Nanobody variants against a Methylocystaceae response regulator

The target is a response regulator from Methylocystaceae, possibly a single domain of the full protein.

Target sequence: MSGNEPIRILVVEDEPAIAADLCFVVEEVGYEIGGTASSVDEALKLIEHEEIDGVILDANLRGSSSASVADALRAKKLPFFVLSGYLQRQLPEPLCGAPFLAKPYDQDELTSRILALARQ

Starting nanobody (VHH) sequence: QVQLVESGGGVVQPGRSLRLSCAASGFTDDKYYMGWYRQAPGKQRELVASINVKTGRTYYADSVKGRFTISRDNSKNTMYLQMNSLKPEDTAVYYCAKSSTDSGGGKTVVWGQGTQVTVSS

The two are predicted to dock like this:
Amino acid sequence: MSGNEPIRILVVEDEPAIAADLCFVVEEVGYEIGGTASSVDEALKLIEHEEIDGVILDANLRGSSSASVADALRAKKLPFFVLSGYLQRQLPEPLCGAPFLAKPYDQDELTSRILALARQ
Amino acid sequence: QVQLVESGGGVVQPGRSLRLSCAASGFTDDKYYMGWYRQAPGKQRELVASINVKTGRTYYADSVKGRFTISRDNSKNTMYLQMNSLKPEDTAVYYCAKSSTDSGGGKTVVWGQGTQVTVSS
Repeated sequence: MSGNEPIRILVVEDEPAIAADLCFVVEEVGYEIGGTASSVDEALKLIEHEEIDGVILDANLRGSSSASVADALRAKKLPFFVLSGYLQRQLPEPLCGAPFLAKPYDQDELTSRILALARQ
Repeated sequence: QVQLVESGGGVVQPGRSLRLSCAASGFTDDKYYMGWYRQAPGKQRELVASINVKTGRTYYADSVKGRFTISRDNSKNTMYLQMNSLKPEDTAVYYCAKSSTDSGGGKTVVWGQGTQVTVSS
């Protein structure tokens, strides 16, 4: 039994009901919520100032692309996956090369993606 | 097409209860979220409670846990918010909302018109 720090996940999603559901699944698998963000600016601040181990990143935040958040995550080598209602090929390049989960998502697939964030 | 109609708001004394209703029509998908939001004067709108229609998972804001209950009557396509032990801080316009993602990748949020809840002595 180790005394390691819990896995902390950042949820980046502008729709509050979807964000709440994602947070539920993160906690259900035994991880902690390191933060929630509904905009690019909020996400970038949390990435810089909080201890985050993985990120669930919505492709679109309030009508704007989250591509710059993906760039920041790659620069810091933080694992993430993209959650989107768009087809993967429709995403801007910073997003289209990332692990991808389509909305509406399968529950088992969401759980698997979240678990994978801790084992990059 | 998609319409949400709220009812059940009013003026009540602290400690009393209200039940809000949201009648939904014009949609057939089963992969969506229904929720209640509220906005007090001078404040940002906040999510109060929501339900994942497919899984039945519910969420409650900390400020209402144990006092409010969200539920659905599938036969009437109606969502409810039972609000018990009301406090002056619960005073706000309450909005019903449906959140879904269509197969073309866009997010769709439909809002009701809002219903006023006022808790005062």

The modelled site takes in much of the target's stretch from Glu13 to Val25, along with Asp58, Asn60, Gly85, Tyr86 and Lys103 through Gln107. Numbering is sequential along each chain and follows no antibody scheme. None of these binders has been made or assayed; structures and outcomes alike are computed.

1. Carrying T101L and K107Y in CDR3, the binder forms a predicted interaction with the target that is weaker than that of the starting design. Neither molecule can be placed reliably on the target, so no contact explains the difference. The starting design remains the incumbent, the best design so far and the base for the next variant.

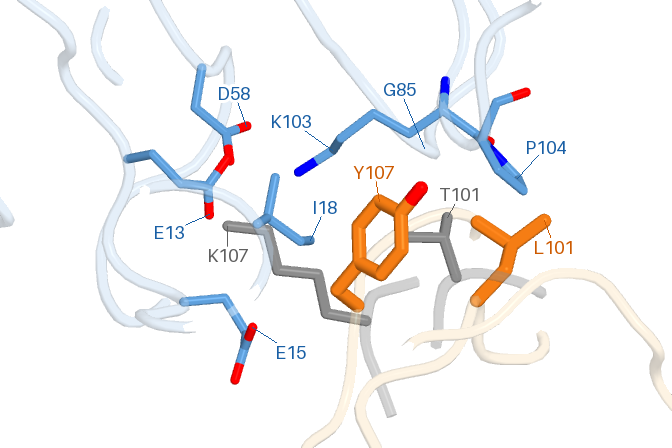
T101L and K107Y, with old side chains gray, new ones orange and target residues blue, including Glu13, Ile18, Asp58 and Lys103. These views use one predicted model apiece and draw its polar contacts as dashes; the text follows the consensus of the predictions, so the two can differ.

2. The modelled grip of the R57I variant on the target loosens. This CDR2 change trades a long, positively charged side chain for a branched hydrocarbon. Losing that charge may be unfavorable against so acidic a target, but the binding geometry is still uncertain. Arg57 stays.

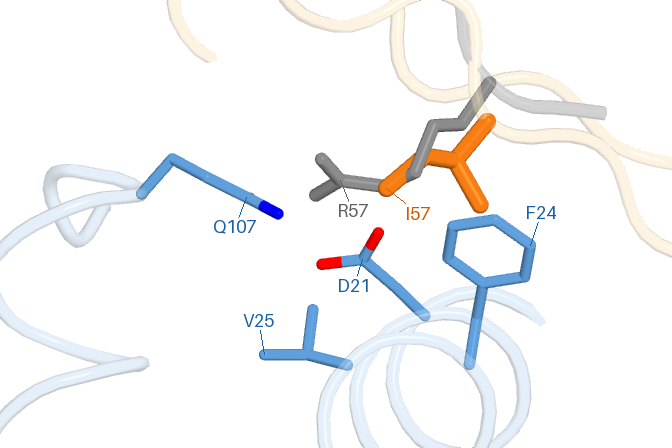
R57I with target Asp21, Phe24, Val25 and Gln107.

3. With S50L and R57Y in CDR2, the variant's predicted engagement with the target fades. A small hydroxyl side chain becomes hydrophobic, and the arginine gives way to an aromatic ring. Without a dependable model of the complex, the cause is unresolved. Both changes are dropped.

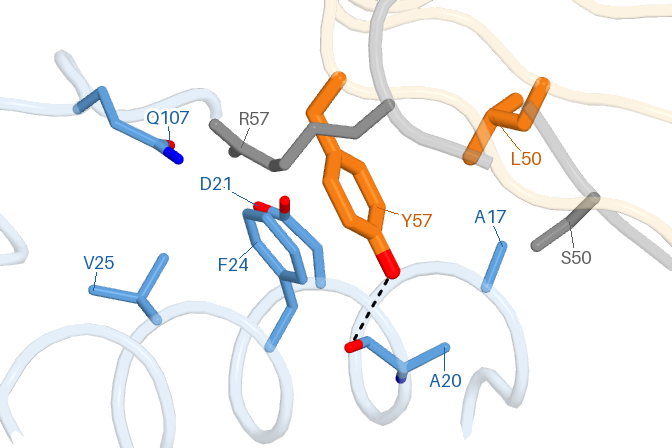
S50L and R57Y with target Ala17, Ala20, Asp21 and Phe24.

4. Variant S99I, set against the target: a large gain in predicted affinity. Where the Ser99 design has no settled placement, Ile99 in CDR3 rests against target Glu15 and Ile18. Its branched hydrocarbon plausibly anchors the loop by covering nonpolar surface that serine is too small and polar to match. This variant becomes the incumbent.

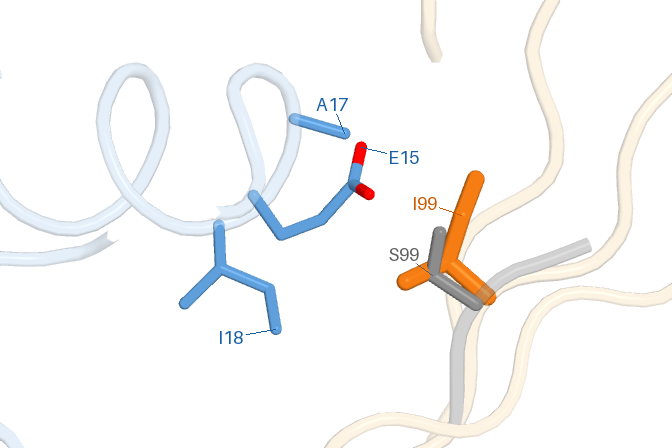
S99I with target Glu15, Ala17 and Ile18.

5. Carrying Y33H in CDR1, the binder is predicted to interact far more weakly than the incumbent. Tyr33 lies against target Ala17, Ile18 and Asp21 and hydrogen-bonds to that aspartate. With histidine, the complex has no reliable arrangement. The shorter, more polar ring probably cannot supply both the packing and the reach, and Tyr33 is kept.

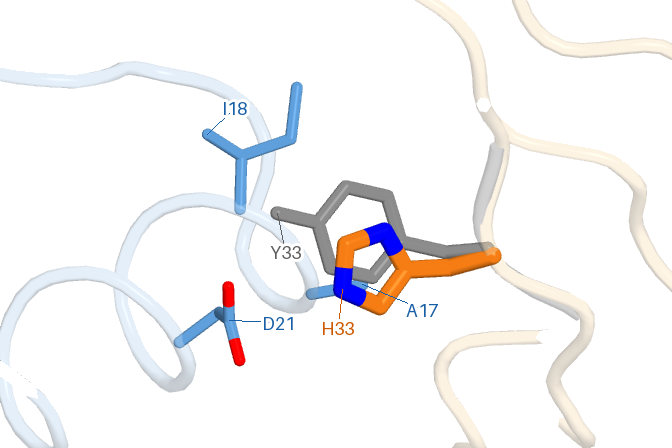
Y33H laid onto the earlier design's pose, with target Ala17, Ile18 and Asp21.

6. The computed grip of the K31P, Y33I and K107Y variant loosens sharply, and its position on the target becomes uncertain. In the incumbent, Lys31 in CDR1 forms a salt bridge with target Asp106. Binder Lys107 pairs with target Glu13, Asp14 and Asp58, hydrogen-bonds to the Asn60 backbone and lies along Glu15 and Ile18. That acidic cluster should suit lysine better than tyrosine, despite target Lys103 nearby. However, the variant also loses Tyr33, whose replacement alone was costly, so the blame cannot be divided. The incumbent stands.

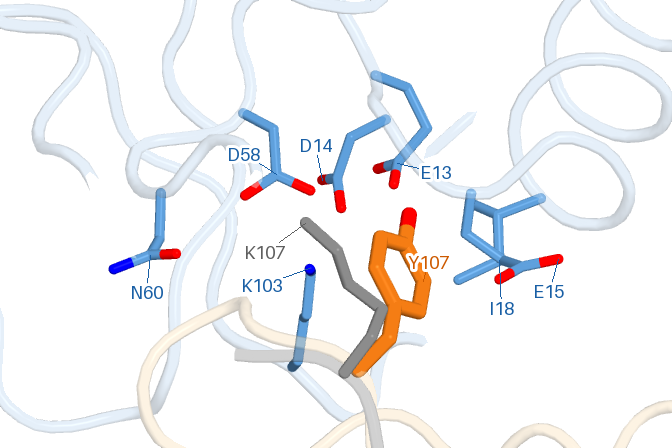
K107Y laid onto the earlier design's pose, with target Glu13, Asp14, Asp58 and Asn60.

7. With T55N, R57H and T101E, predicted engagement fades. In CDR2, Asn55 hydrogen-bonds to target Gln107, which threonine simply leans on. His57 keeps arginine's contact with target Phe24, but reduces the Asp21 salt bridge to a hydrogen bond and loses the bond to Gln107. In CDR3, Glu101 keeps threonine's packing against target Lys103 and adds a salt bridge to it and contact with Ile18, while approaching the like-charged Asp58. These mixed effects cannot be separated, and none of the changes is kept.

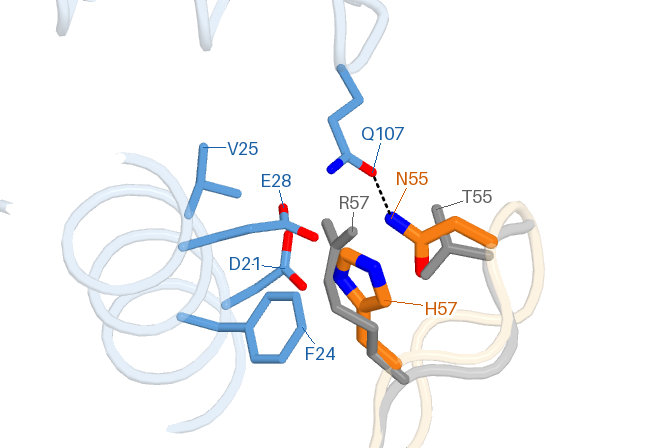
T55N and R57H with target Asp21, Phe24 and Gln107.

8. Variant G104T shows essentially no change in predicted affinity. Gly104 in CDR3 has no consistent partner, whereas threonine reaches target Tyr86. The added contact brings no evident benefit, so glycine stays.

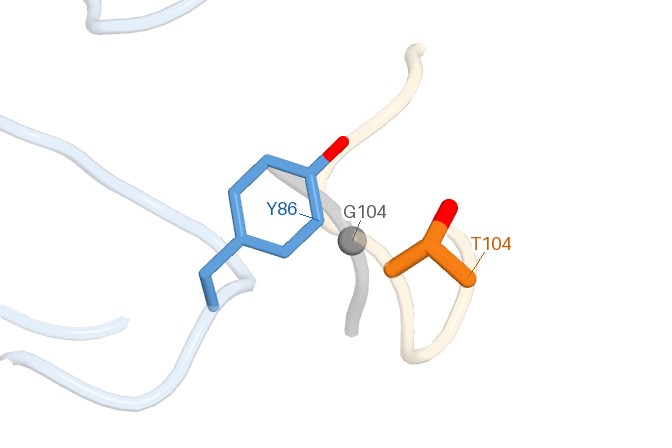
G104T with target Tyr86.

9. Carrying R57H and S103W, the binder forms a modelled interaction that roughly matches the incumbent's. His57 again hydrogen-bonds to target Asp21 and meets Phe24, without arginine's salt bridge or bond to Gln107. In CDR3, Ser103 only grazes target Gly85 and Tyr86, while Trp103 settles against target Pro104. Either histidine is tolerated or tryptophan offsets its cost. Neither is carried forward.

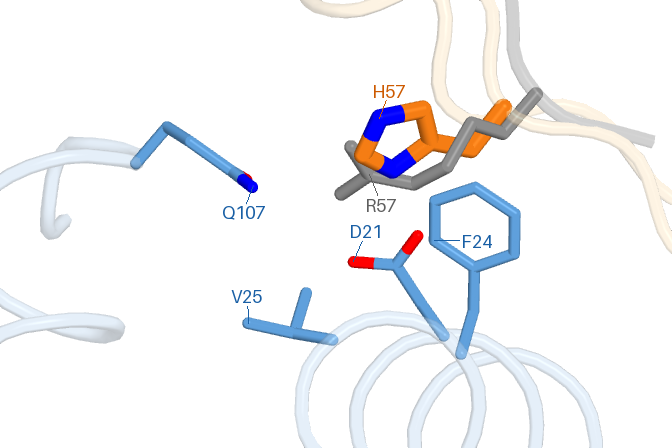
R57H with target Asp21, Phe24, Val25 and Gln107.

10. The predicted grip of the R57L variant loosens. Leucine still touches target Phe24 but gives up the polar links to Asp21 and Gln107. Farther away, binder Ile99 loses target Ile18, and binder Lys107 loses its bond to the target's Asn60 backbone. Together with R57I, this suggests that hydrophobic packing alone is insufficient at position 57. Arginine is retained.

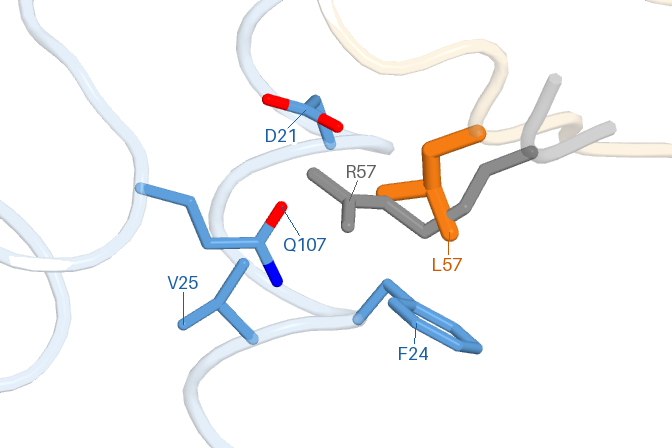
R57L with target Asp21, Phe24, Val25 and Gln107.

11. With S103R and G104A, engagement is expected to remain about steady. Arg103 skims target Gly85, much as serine does, and the faint contact with target Tyr86 passes to Ala104. This part of CDR3 appears peripheral, and the incumbent is unchanged.

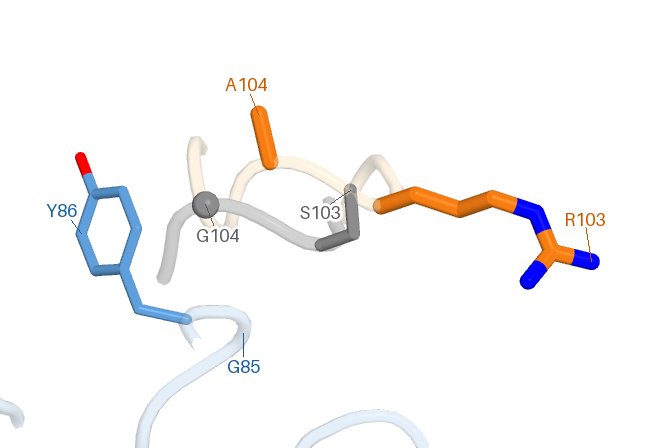
S103R and G104A with target Gly85 and Tyr86.

12. The variant combining T55R and T101D shows a gain in predicted affinity. Arg55 rests on target Gln107, as threonine does. Asp101 keeps the packing against target Lys103 and adds a salt bridge to it and contact with Ile18, although the acidic Glu13 and Asp58 lie close. The new pairing may help, but Glu101 makes similar contacts in the weaker variant 7, and neither change is tested alone. Both enter the incumbent.

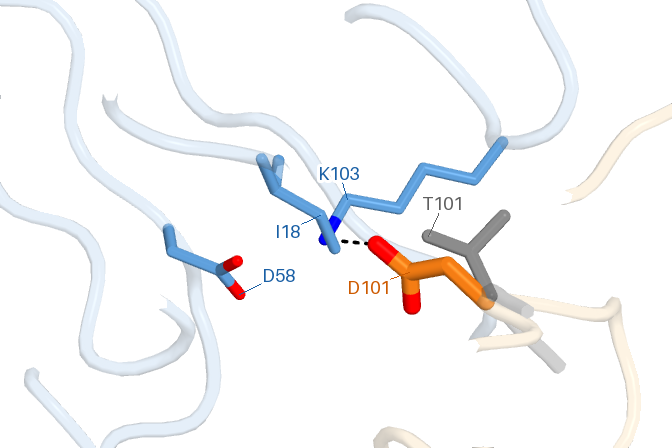
T101D with target Ile18, Asp58 and Lys103.

13. Carrying K31F, I99N and G105W, the binder forms a computed interaction far weaker than the incumbent's. Lys31 by now only brushes target Pro104 and Asp106, and Gly105 in CDR3 brushes target Gly85 and Tyr86; neither aromatic replacement finds a lasting partner. Asn99 loses target Ile18 and scarcely reaches Glu15. Binder Asp101 also leaves target Ile18 and Glu13, while Tyr33 gains target Ala17. Given variant 4, losing Ile99 is the likeliest cause, though it is not isolated here. All three changes are discarded.

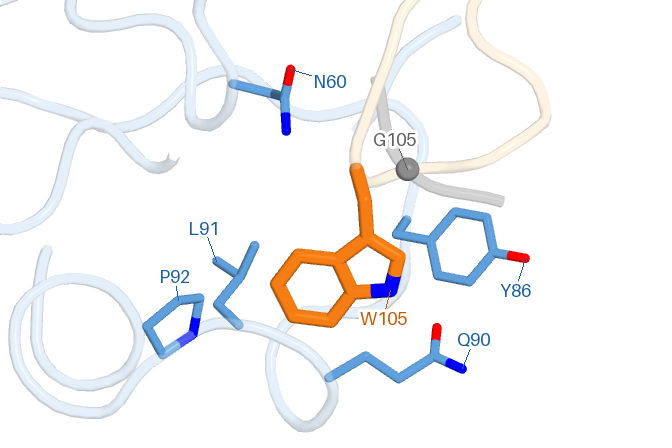
G105W, with the old binder laid onto the new pose, and target Asn60, Tyr86, Gln90, Leu91 and Pro92.

14. The modelled grip of the K31N, R55Y and Y59I variant tightens. Asn31 keeps only lysine's glancing contact with target Pro104. Tyr55 preserves the packing against target Gln107 and adds a hydrogen bond to its backbone. In CDR2, Ile59 covers target Ala20 and Phe24, where tyrosine meets only Ala20. The extra bond and broader nonpolar contact are both plausible contributors, and the three changes are carried forward together.

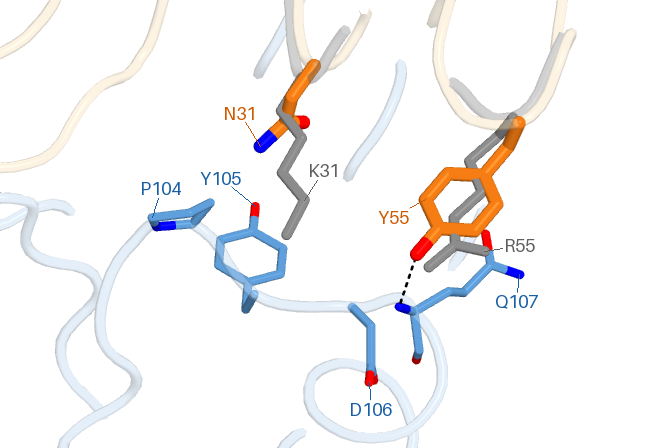
K31N and R55Y with target Pro104, Tyr105, Asp106 and Gln107.

15. With I59D and G105M, predicted engagement fades. Asp59 keeps target Ala20 but loses Phe24, and Met105 makes no more of target Tyr86 than glycine does. Binder Ser50 picks up target Ala17. Placing a carboxylate on a nonpolar patch probably explains the decline, although methionine may share in it. Neither change is kept.

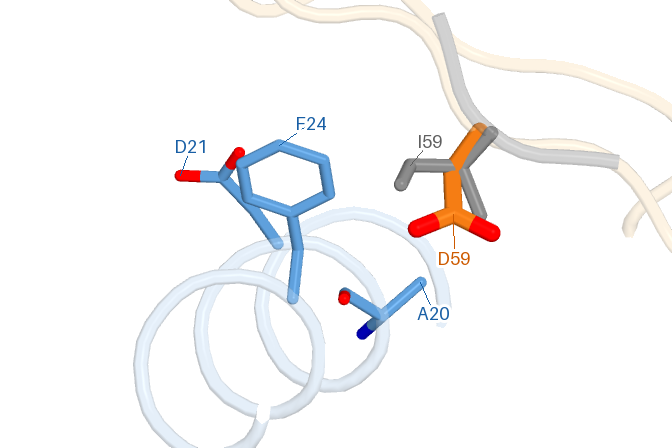
I59D with target Ala20, Asp21 and Phe24.

The best design overall is variant 14, which differs from the start by K31N, T55Y, Y59I, S99I and T101D. Its predicted binding is far better than the start's, and its interface is modelled with moderate confidence.

Final sequence: QVQLVESGGGVVQPGRSLRLSCAASGFTDDNYYMGWYRQAPGKQRELVASINVKYGRTIYADSVKGRFTISRDNSKNTMYLQMNSLKPEDTAVYYCAKISDDSGGGKTVVWGQGTQVTVSS

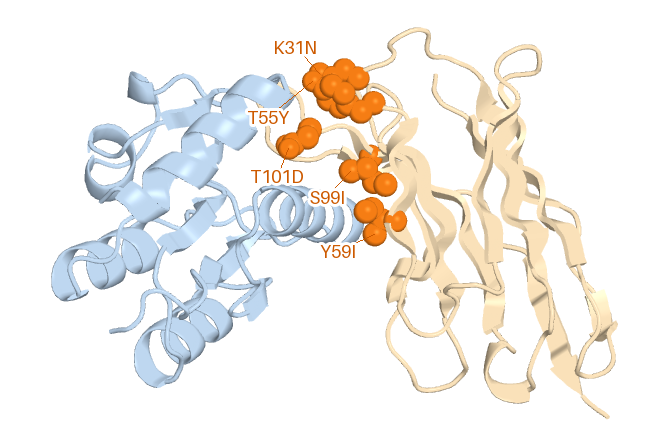
The final complex, with the target pale blue, the binder pale orange and side chains that differ from the start as orange spheres.

The predictions favor a binder that covers the target's nonpolar helix face and offers polar partners to the surrounding acids. The clearest evidence supports hydrophobic Ile99 against target Glu15 and Ile18, Tyr33 against target Ile18 and Asp21, and Arg57 linking target Asp21, Phe24 and Gln107. Grouped changes suggest a positive Lys107 in the acidic cluster, a nonpolar Ile59 over target Ala20 and Phe24, Tyr55 at target Gln107, and Asp101 beside target Lys103. Binder Asn52 and framework Tyr37 hydrogen-bond to target Asp21 and Glu15 respectively, and framework Leu47 covers target Pro16 and Ala17, though these three are never varied.

The predictions disfavor small polar residues at binder position 99, replacing Tyr33, purely aliphatic side chains at 57 and, less certainly, an acid at 59 or loss of the charge at 107. Extra bulk at binder positions 103 to 105 brings no predicted gain in any combination tried.